# Side-chain substitutions in a minibinder against phosphoribosyl-AMP cyclohydrolase

The binder covered a surface of bacterial phosphoribosyl-AMP cyclohydrolase formed by the N-terminal segment, one face of a helix and a neighbouring strand. All effects on binding described here were predicted from computed structures, and none was measured.

Target sequence: MEKLPDLATLKYNEQGLIPAIAQQYDTGEVLMMAWMNQTSLAETLSTGVACYWSRSRNRFWRKGESSGQVQTVKAVRLDCDKDTLLLLVDQQGVACHTGRHNCFYLEAQDGSWKTITDPEIDPEELYGK

Starting binder sequence: GKLSRKELLRAIKIGLKEIGKIRNYALELKDEIVASGLSKKLEKRIEELIFYAAVVMFFFRTEKMSIKEFHRHMKAVKKELASIIKRFKKLKQ

A model of the two together, with the target as the first chain:
Amino acid sequence: MEKLPDLATLKYNEQGLIPAIAQQYDTGEVLMMAWMNQTSLAETLSTGVACYWSRSRNRFWRKGESSGQVQTVKAVRLDCDKDTLLLLVDQQGVACHTGRHNCFYLEAQDGSWKTITDPEIDPEELYGK
Amino acid sequence: GKLSRKELLRAIKIGLKEIGKIRNYALELKDEIVASGLSKKLEKRIEELIFYAAVVMFFFRTEKMSIKEFHRHMKAVKKELASIIKRFKKLKQ
């Protein structure tokens, strides 16, 4: 009997969740971090499109479902402790609701958080008009 | 002979559709098994099968699995599903 590729041994936390970092597959840009449970990971794998678990809304978060700004998953990597996922994705549009390509736009400088990246898309165009 | 790129992509599309239908059936069966409350062991088996199928779909879609390997995995999925169905029927008697 042929063995599956080893994705079976993941360490979920006490809430049944594993963190997932999304990285742009061609540039290496770190886009965002979110959480998955086993079911949202299975949906991600079966569809090839990132599906997260929203802790605050207690429901699936199919990233970009409404806007078309989906994350097509090219590869899934596991860290050395098997408790964190890295998703290599092809991000359609922007990953951040602020209109920025990634969510890590605040940098610690001189005792404050400084915005270091401008929106690429007007947030009003993402949700309005 | 060897498959053209177009023939390979079509074979992948067909295979994914077939295993996708099997996985959807397994998802519905899981809901029935969970609702019955008859066996936590069987709940775990069907959940593992659903995840197994998702992994197979991912590697076939991303071309990290040959057509031959895919068919071996599909056969294993069908066999386990049939076994789960048979066990569930016995528990419901």

The 93-residue binder made most of its contacts through its second helix. Each candidate was built on, and compared with, the best design so far.

1. Binder glutamate 47, which grazed target Gln38, was changed to aspartate, and phenylalanine 59, which had no stable contact, to leucine. Predicted affinity rose, and both substitutions were kept. Asp47 made no lasting contact, Leu59 brushed target Leu4 and Pro5, and binder Tyr52 reached target Met1. Neither substitution could be credited alone.

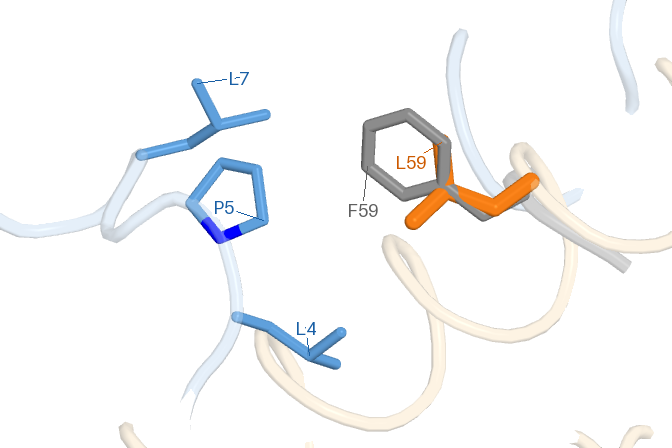
Phenylalanine 59 to leucine near target Leu4, Pro5 and Leu7, with the old side chain gray, the new one orange and target residues blue. Throughout, dashed lines are the polar contacts of just the one model drawn; a bond that most other predictions lack is treated as absent in the text.

2. Histidine 73, lying against target Glu2 and Leu4 from the third helix, was changed to tyrosine. This candidate was predicted to bind better and was carried forward. Tyrosine kept both partners, and binder Val55 gained target Pro5. The larger ring may have covered the N-terminal segment more fully.

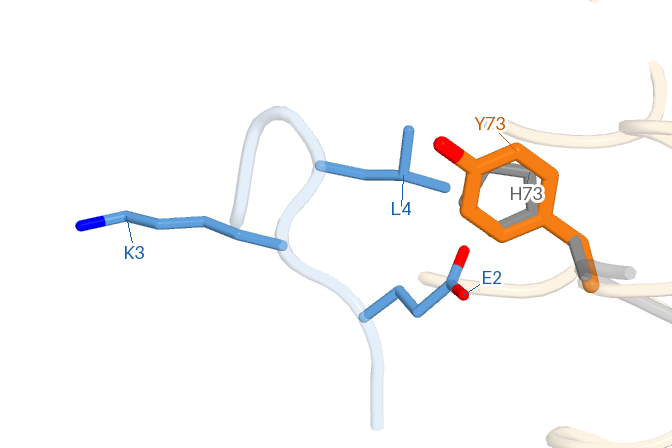
Histidine 73 to tyrosine, with target Glu2, Lys3 and Leu4.

3. Valine 55, which touched target Leu4 and Pro5 from the second helix, was changed to leucine. The modelled interaction got weaker, so valine stayed. Leucine additionally reached target Leu7, but its length perhaps crowded an already filled site.

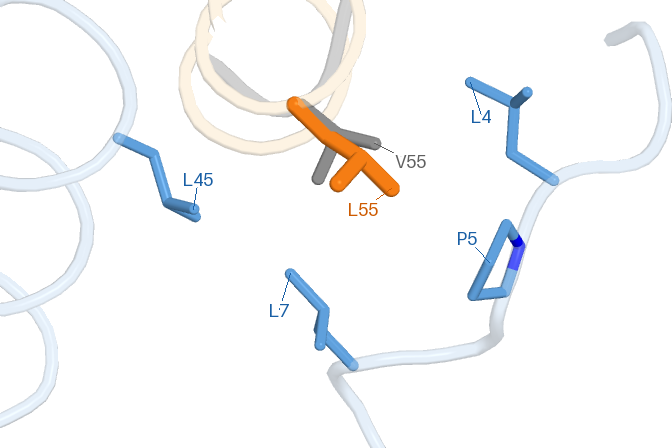
Valine 55 to leucine, with target Leu4, Pro5, Leu7 and Leu45.

4. Methionine 57, resting on target Ser46, was changed to aspartate. Predicted affinity fell sharply, and the candidate was dropped. Aspartate still touched Ser46, so the cost probably came from partly burying a charge in place of a nonpolar chain.

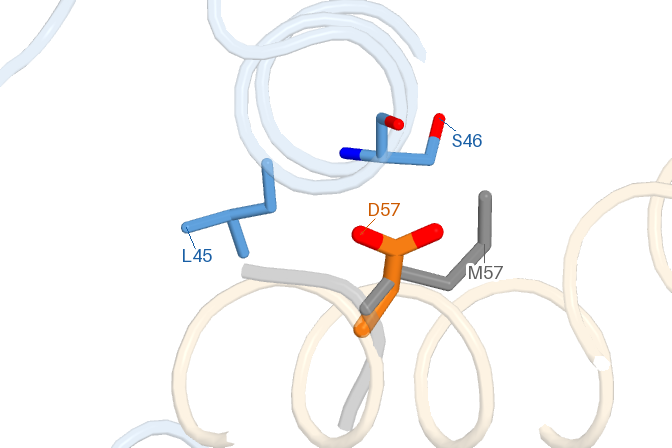
Methionine 57 to aspartate, with target Leu45 and Ser46.

5. Aspartate 47, grazing target Gln38, was returned to glutamate, and phenylalanine 51, seated among target Asp6, Leu7, Leu41 and Leu45, was changed to glutamine. The pair was expected to reduce affinity and was discarded. Glu47 still grazed Gln38, while Gln51 touched only target Leu7 and Gln38. Lost hydrophobic packing was a plausible cause, though neither effect was isolated.

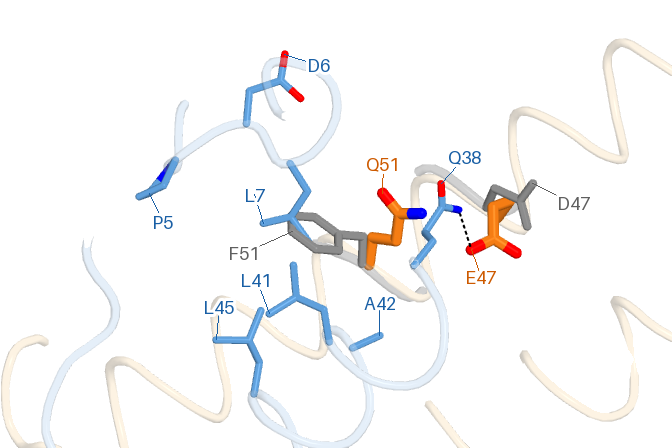
Phenylalanine 51 to glutamine and aspartate 47 to glutamate, with target Leu7, Gln38, Leu41 and Leu45.

6. Phenylalanine 51, in that same leucine cluster, was changed to threonine, and arginine 72, salt-bridged to target Glu2, to glutamate. The candidate was predicted to bind worse and was set aside. Thr51 retained only target Leu7, and Glu72 had no stable partner. An underfilled cluster, charge repulsion or both could have been responsible.

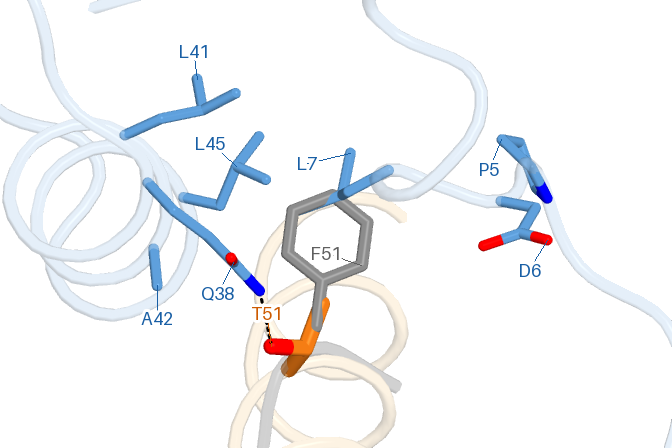
Phenylalanine 51 to threonine, with target Leu7, Leu41 and Leu45.

7. Tyrosine 52, which lay across target Met1, Glu2 and Leu4 and hydrogen-bonded to the Glu2 backbone, was changed to threonine. This was predicted to weaken binding, and tyrosine remained. Threonine touched only Leu4, apparently being too short to hold the end of the target chain.

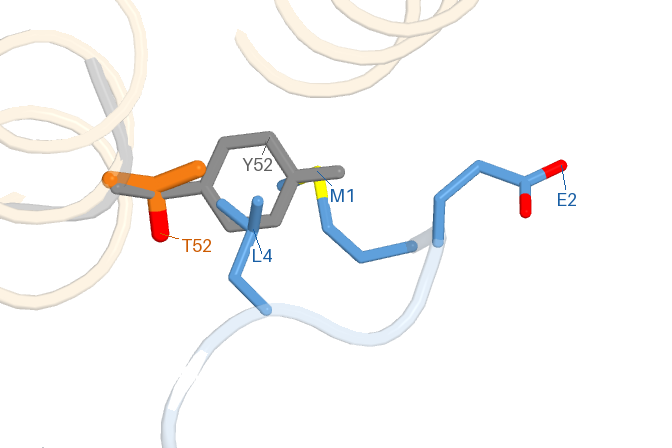
Tyrosine 52 to threonine, with target Met1, Glu2 and Leu4.

8. Phenylalanine 51, in the target's leucine cluster, was changed to isoleucine, and tyrosine 73, against target Glu2 and Leu4, to aspartate. The modelled interaction got much weaker, and neither was kept. Ile51 touched only target Gln38, Asp73 had no lasting contact, and target Glu2 lost its hydrogen bond and salt bridge to the binder. Removing both rings probably loosened two patches at once.

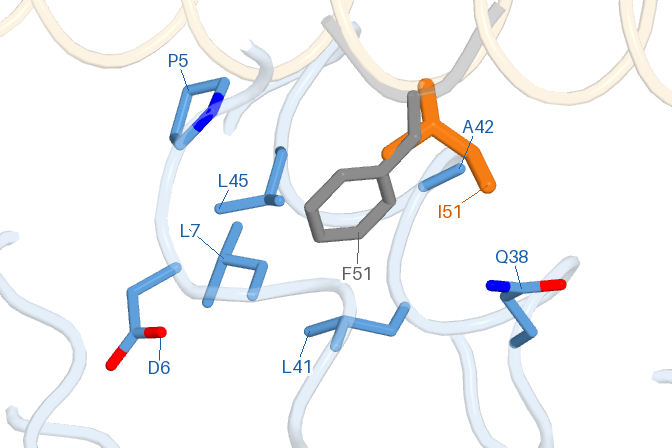
Phenylalanine 51 to isoleucine, with target Leu7, Gln38, Leu41 and Leu45.

9. Leucine 59, in light contact with target Leu4, was changed to isoleucine. Predicted affinity fell steeply, so leucine was retained. Isoleucine met target Pro5, which binder Val55 no longer touched. Branching near the backbone may have disturbed local packing, although the contacts hardly explained so large an effect.

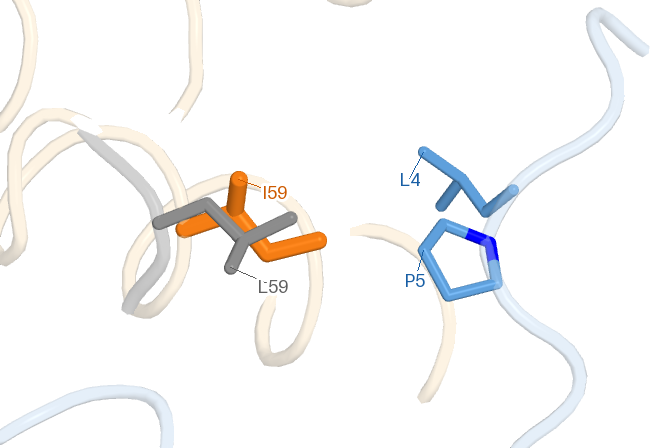
Leucine 59 to isoleucine, with target Leu4 and Pro5.

10. Arginine 72, the salt-bridge partner of target Glu2, was changed to tyrosine. Predicted binding was essentially unchanged, and arginine stayed. Tyrosine lay against Glu2 and hydrogen-bonded to it, suggesting that a positive charge was unnecessary here.

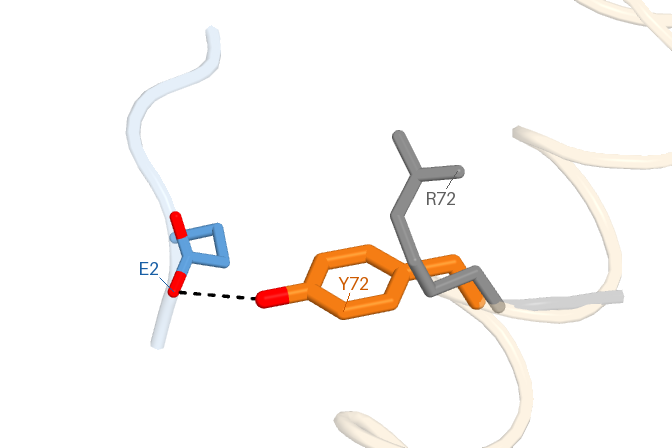
Arginine 72 to tyrosine, with target Glu2.

11. Lysine 64, a loop residue skimming target Lys74 and Ala75, was changed to methionine. The substitution was expected to reduce affinity greatly and was not adopted. Methionine made no stable contact, binder Phe51 shifted partners, and binder Val55 lost target Pro5. The local contacts did not explain the loss, which may have reflected an altered loop.

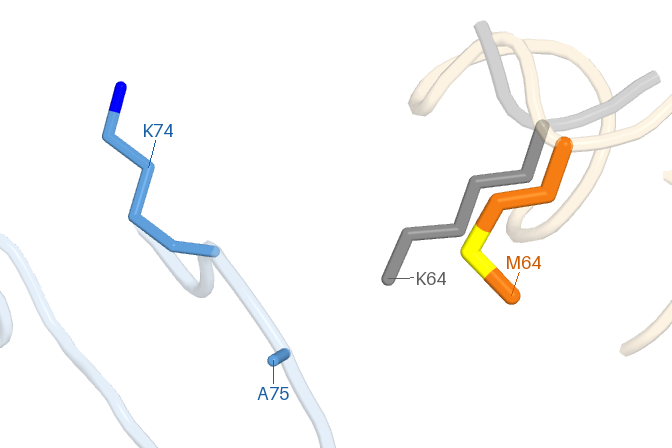
Lysine 64 to methionine, with target Lys74 and Ala75.

12. Arginine 72, paired with target Glu2, was changed to histidine. The modelled interaction stayed about as strong, and arginine was retained. Histidine had no persistent partner, and binder Tyr73 also left Glu2. The salt bridge therefore appeared dispensable, as exposed ion pairs often are.

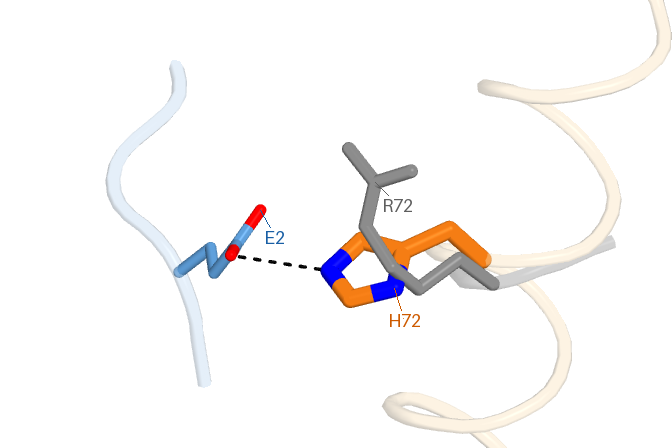
Arginine 72 to histidine, with target Glu2.

13. Aspartate 47, just within reach of target Gln38, was changed to asparagine. This candidate was predicted to bind worse and went no further. Asparagine made no stable contact, and packing shifted around binder Phe51 and Val55. Because aspartate and asparagine are similar in size, the negative charge probably mattered.

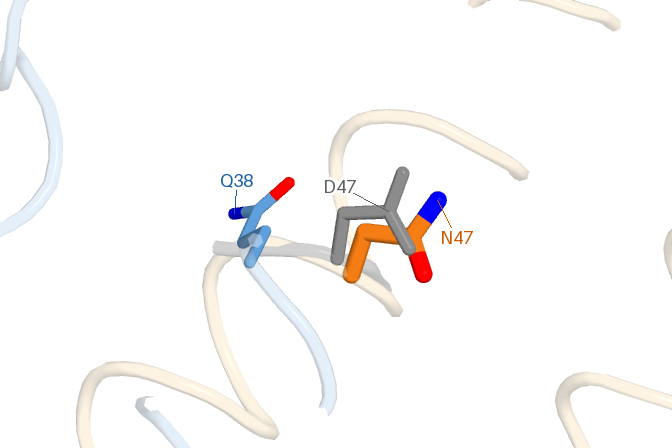
Aspartate 47 to asparagine, with target Gln38.

14. Arginine 23, which touched and hydrogen-bonded to target Ser46 from the first helix, was changed to tyrosine. The substitution was expected to enhance affinity and joined the best design so far. Tyrosine lay against Ser46 and hydrogen-bonded to the backbone of target Ala42. Binder Asp47 gained a hydrogen bond to target Gln38, and binder Ala54 reached target Leu45, suggesting closer seating along the target helix.

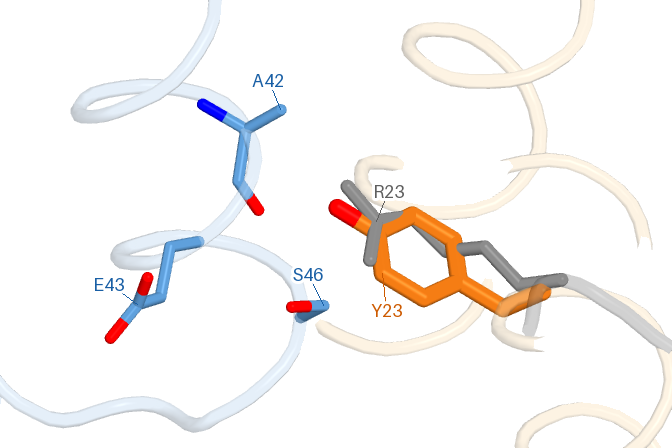
Arginine 23 to tyrosine, with target Ala42, Glu43 and Ser46.

15. Methionine 57, against target Ser46, was changed to glutamate. Predicted affinity fell, and methionine was kept. Glutamate hydrogen-bonded to Ser46, but binder Tyr23 and Asp47 lost their hydrogen bonds, and binder Arg61 left target Thr47. As with aspartate, a carboxylate seemed ill suited to this site.

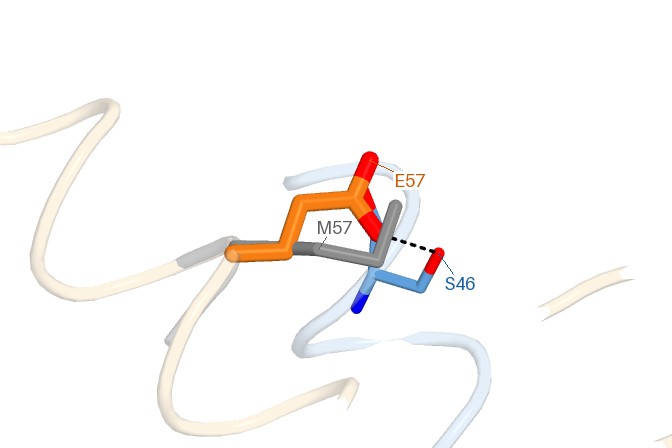
Methionine 57 to glutamate, with target Ser46.

16. Phenylalanine 58, nestled between target Leu45 and the strand residues Val73, Ala75 and Val76, was changed to tryptophan. This was predicted to weaken binding and was not retained. Tryptophan added target Lys74, but binder Phe51 lost target Asp6 and Leu10. The bulkier ring may have displaced the second helix.

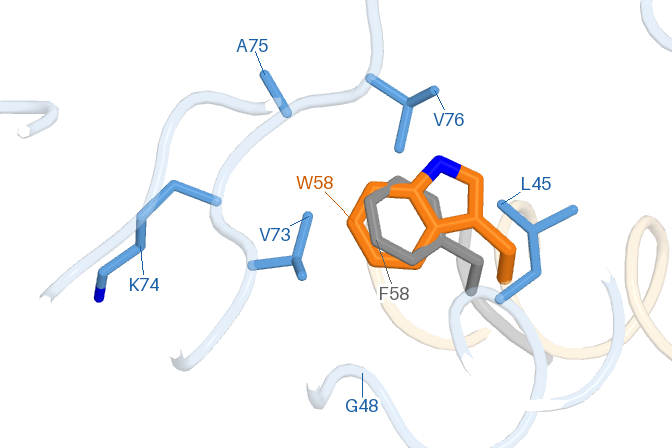
Phenylalanine 58 to tryptophan, with target Leu45, Val73, Lys74, Ala75 and Val76.

17. Aspartate 47, now hydrogen-bonded to target Gln38, was changed to glycine. The modelled interaction got weaker, leaving aspartate in place. Glycine made no lasting contact, and binder Tyr23 lost its bond to target Ala42. The missing carboxylate and a more flexible helix could both have contributed.

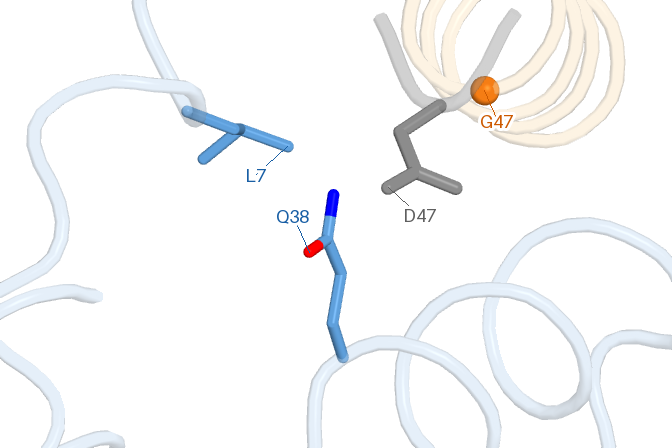
Aspartate 47 to glycine, with target Leu7 and Gln38.

Candidate 14 was the best design overall, with a confidently modelled interface and far better predicted binding than the start. It combined glutamate 47 to aspartate, phenylalanine 59 to leucine, histidine 73 to tyrosine and arginine 23 to tyrosine.

Final binder sequence: GKLSRKELLRAIKIGLKEIGKIYNYALELKDEIVASGLSKKLEKRIDELIFYAAVVMFLFRTEKMSIKEFHRYMKAVKKELASIIKRFKKLKQ

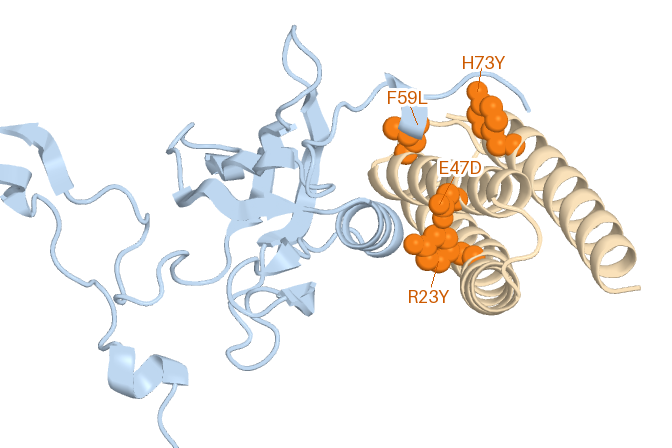
The final complex, with the target pale blue, the binder pale orange and side chains that differ from the start as orange spheres.

Against this target, the predictions favored aromatic side chains of closely fitting size. Binder Phe51 filled the leucine cluster, Phe58 lay between helix and strand, and Tyr52 and Tyr73 covered the N-terminal segment. Along the target helix, they favored nonpolar Met57 and hydrogen bonds from binder Tyr23 and Asp47. Binder Arg61 also bonded to the target backbone but was never varied, while position 72 tolerated tyrosine or histidine. The predictions argued against enlarging binder Val55 or Phe58, shortening Tyr52, neutralizing Asp47, or placing an acid at 57, isoleucine at 59 or methionine at 64.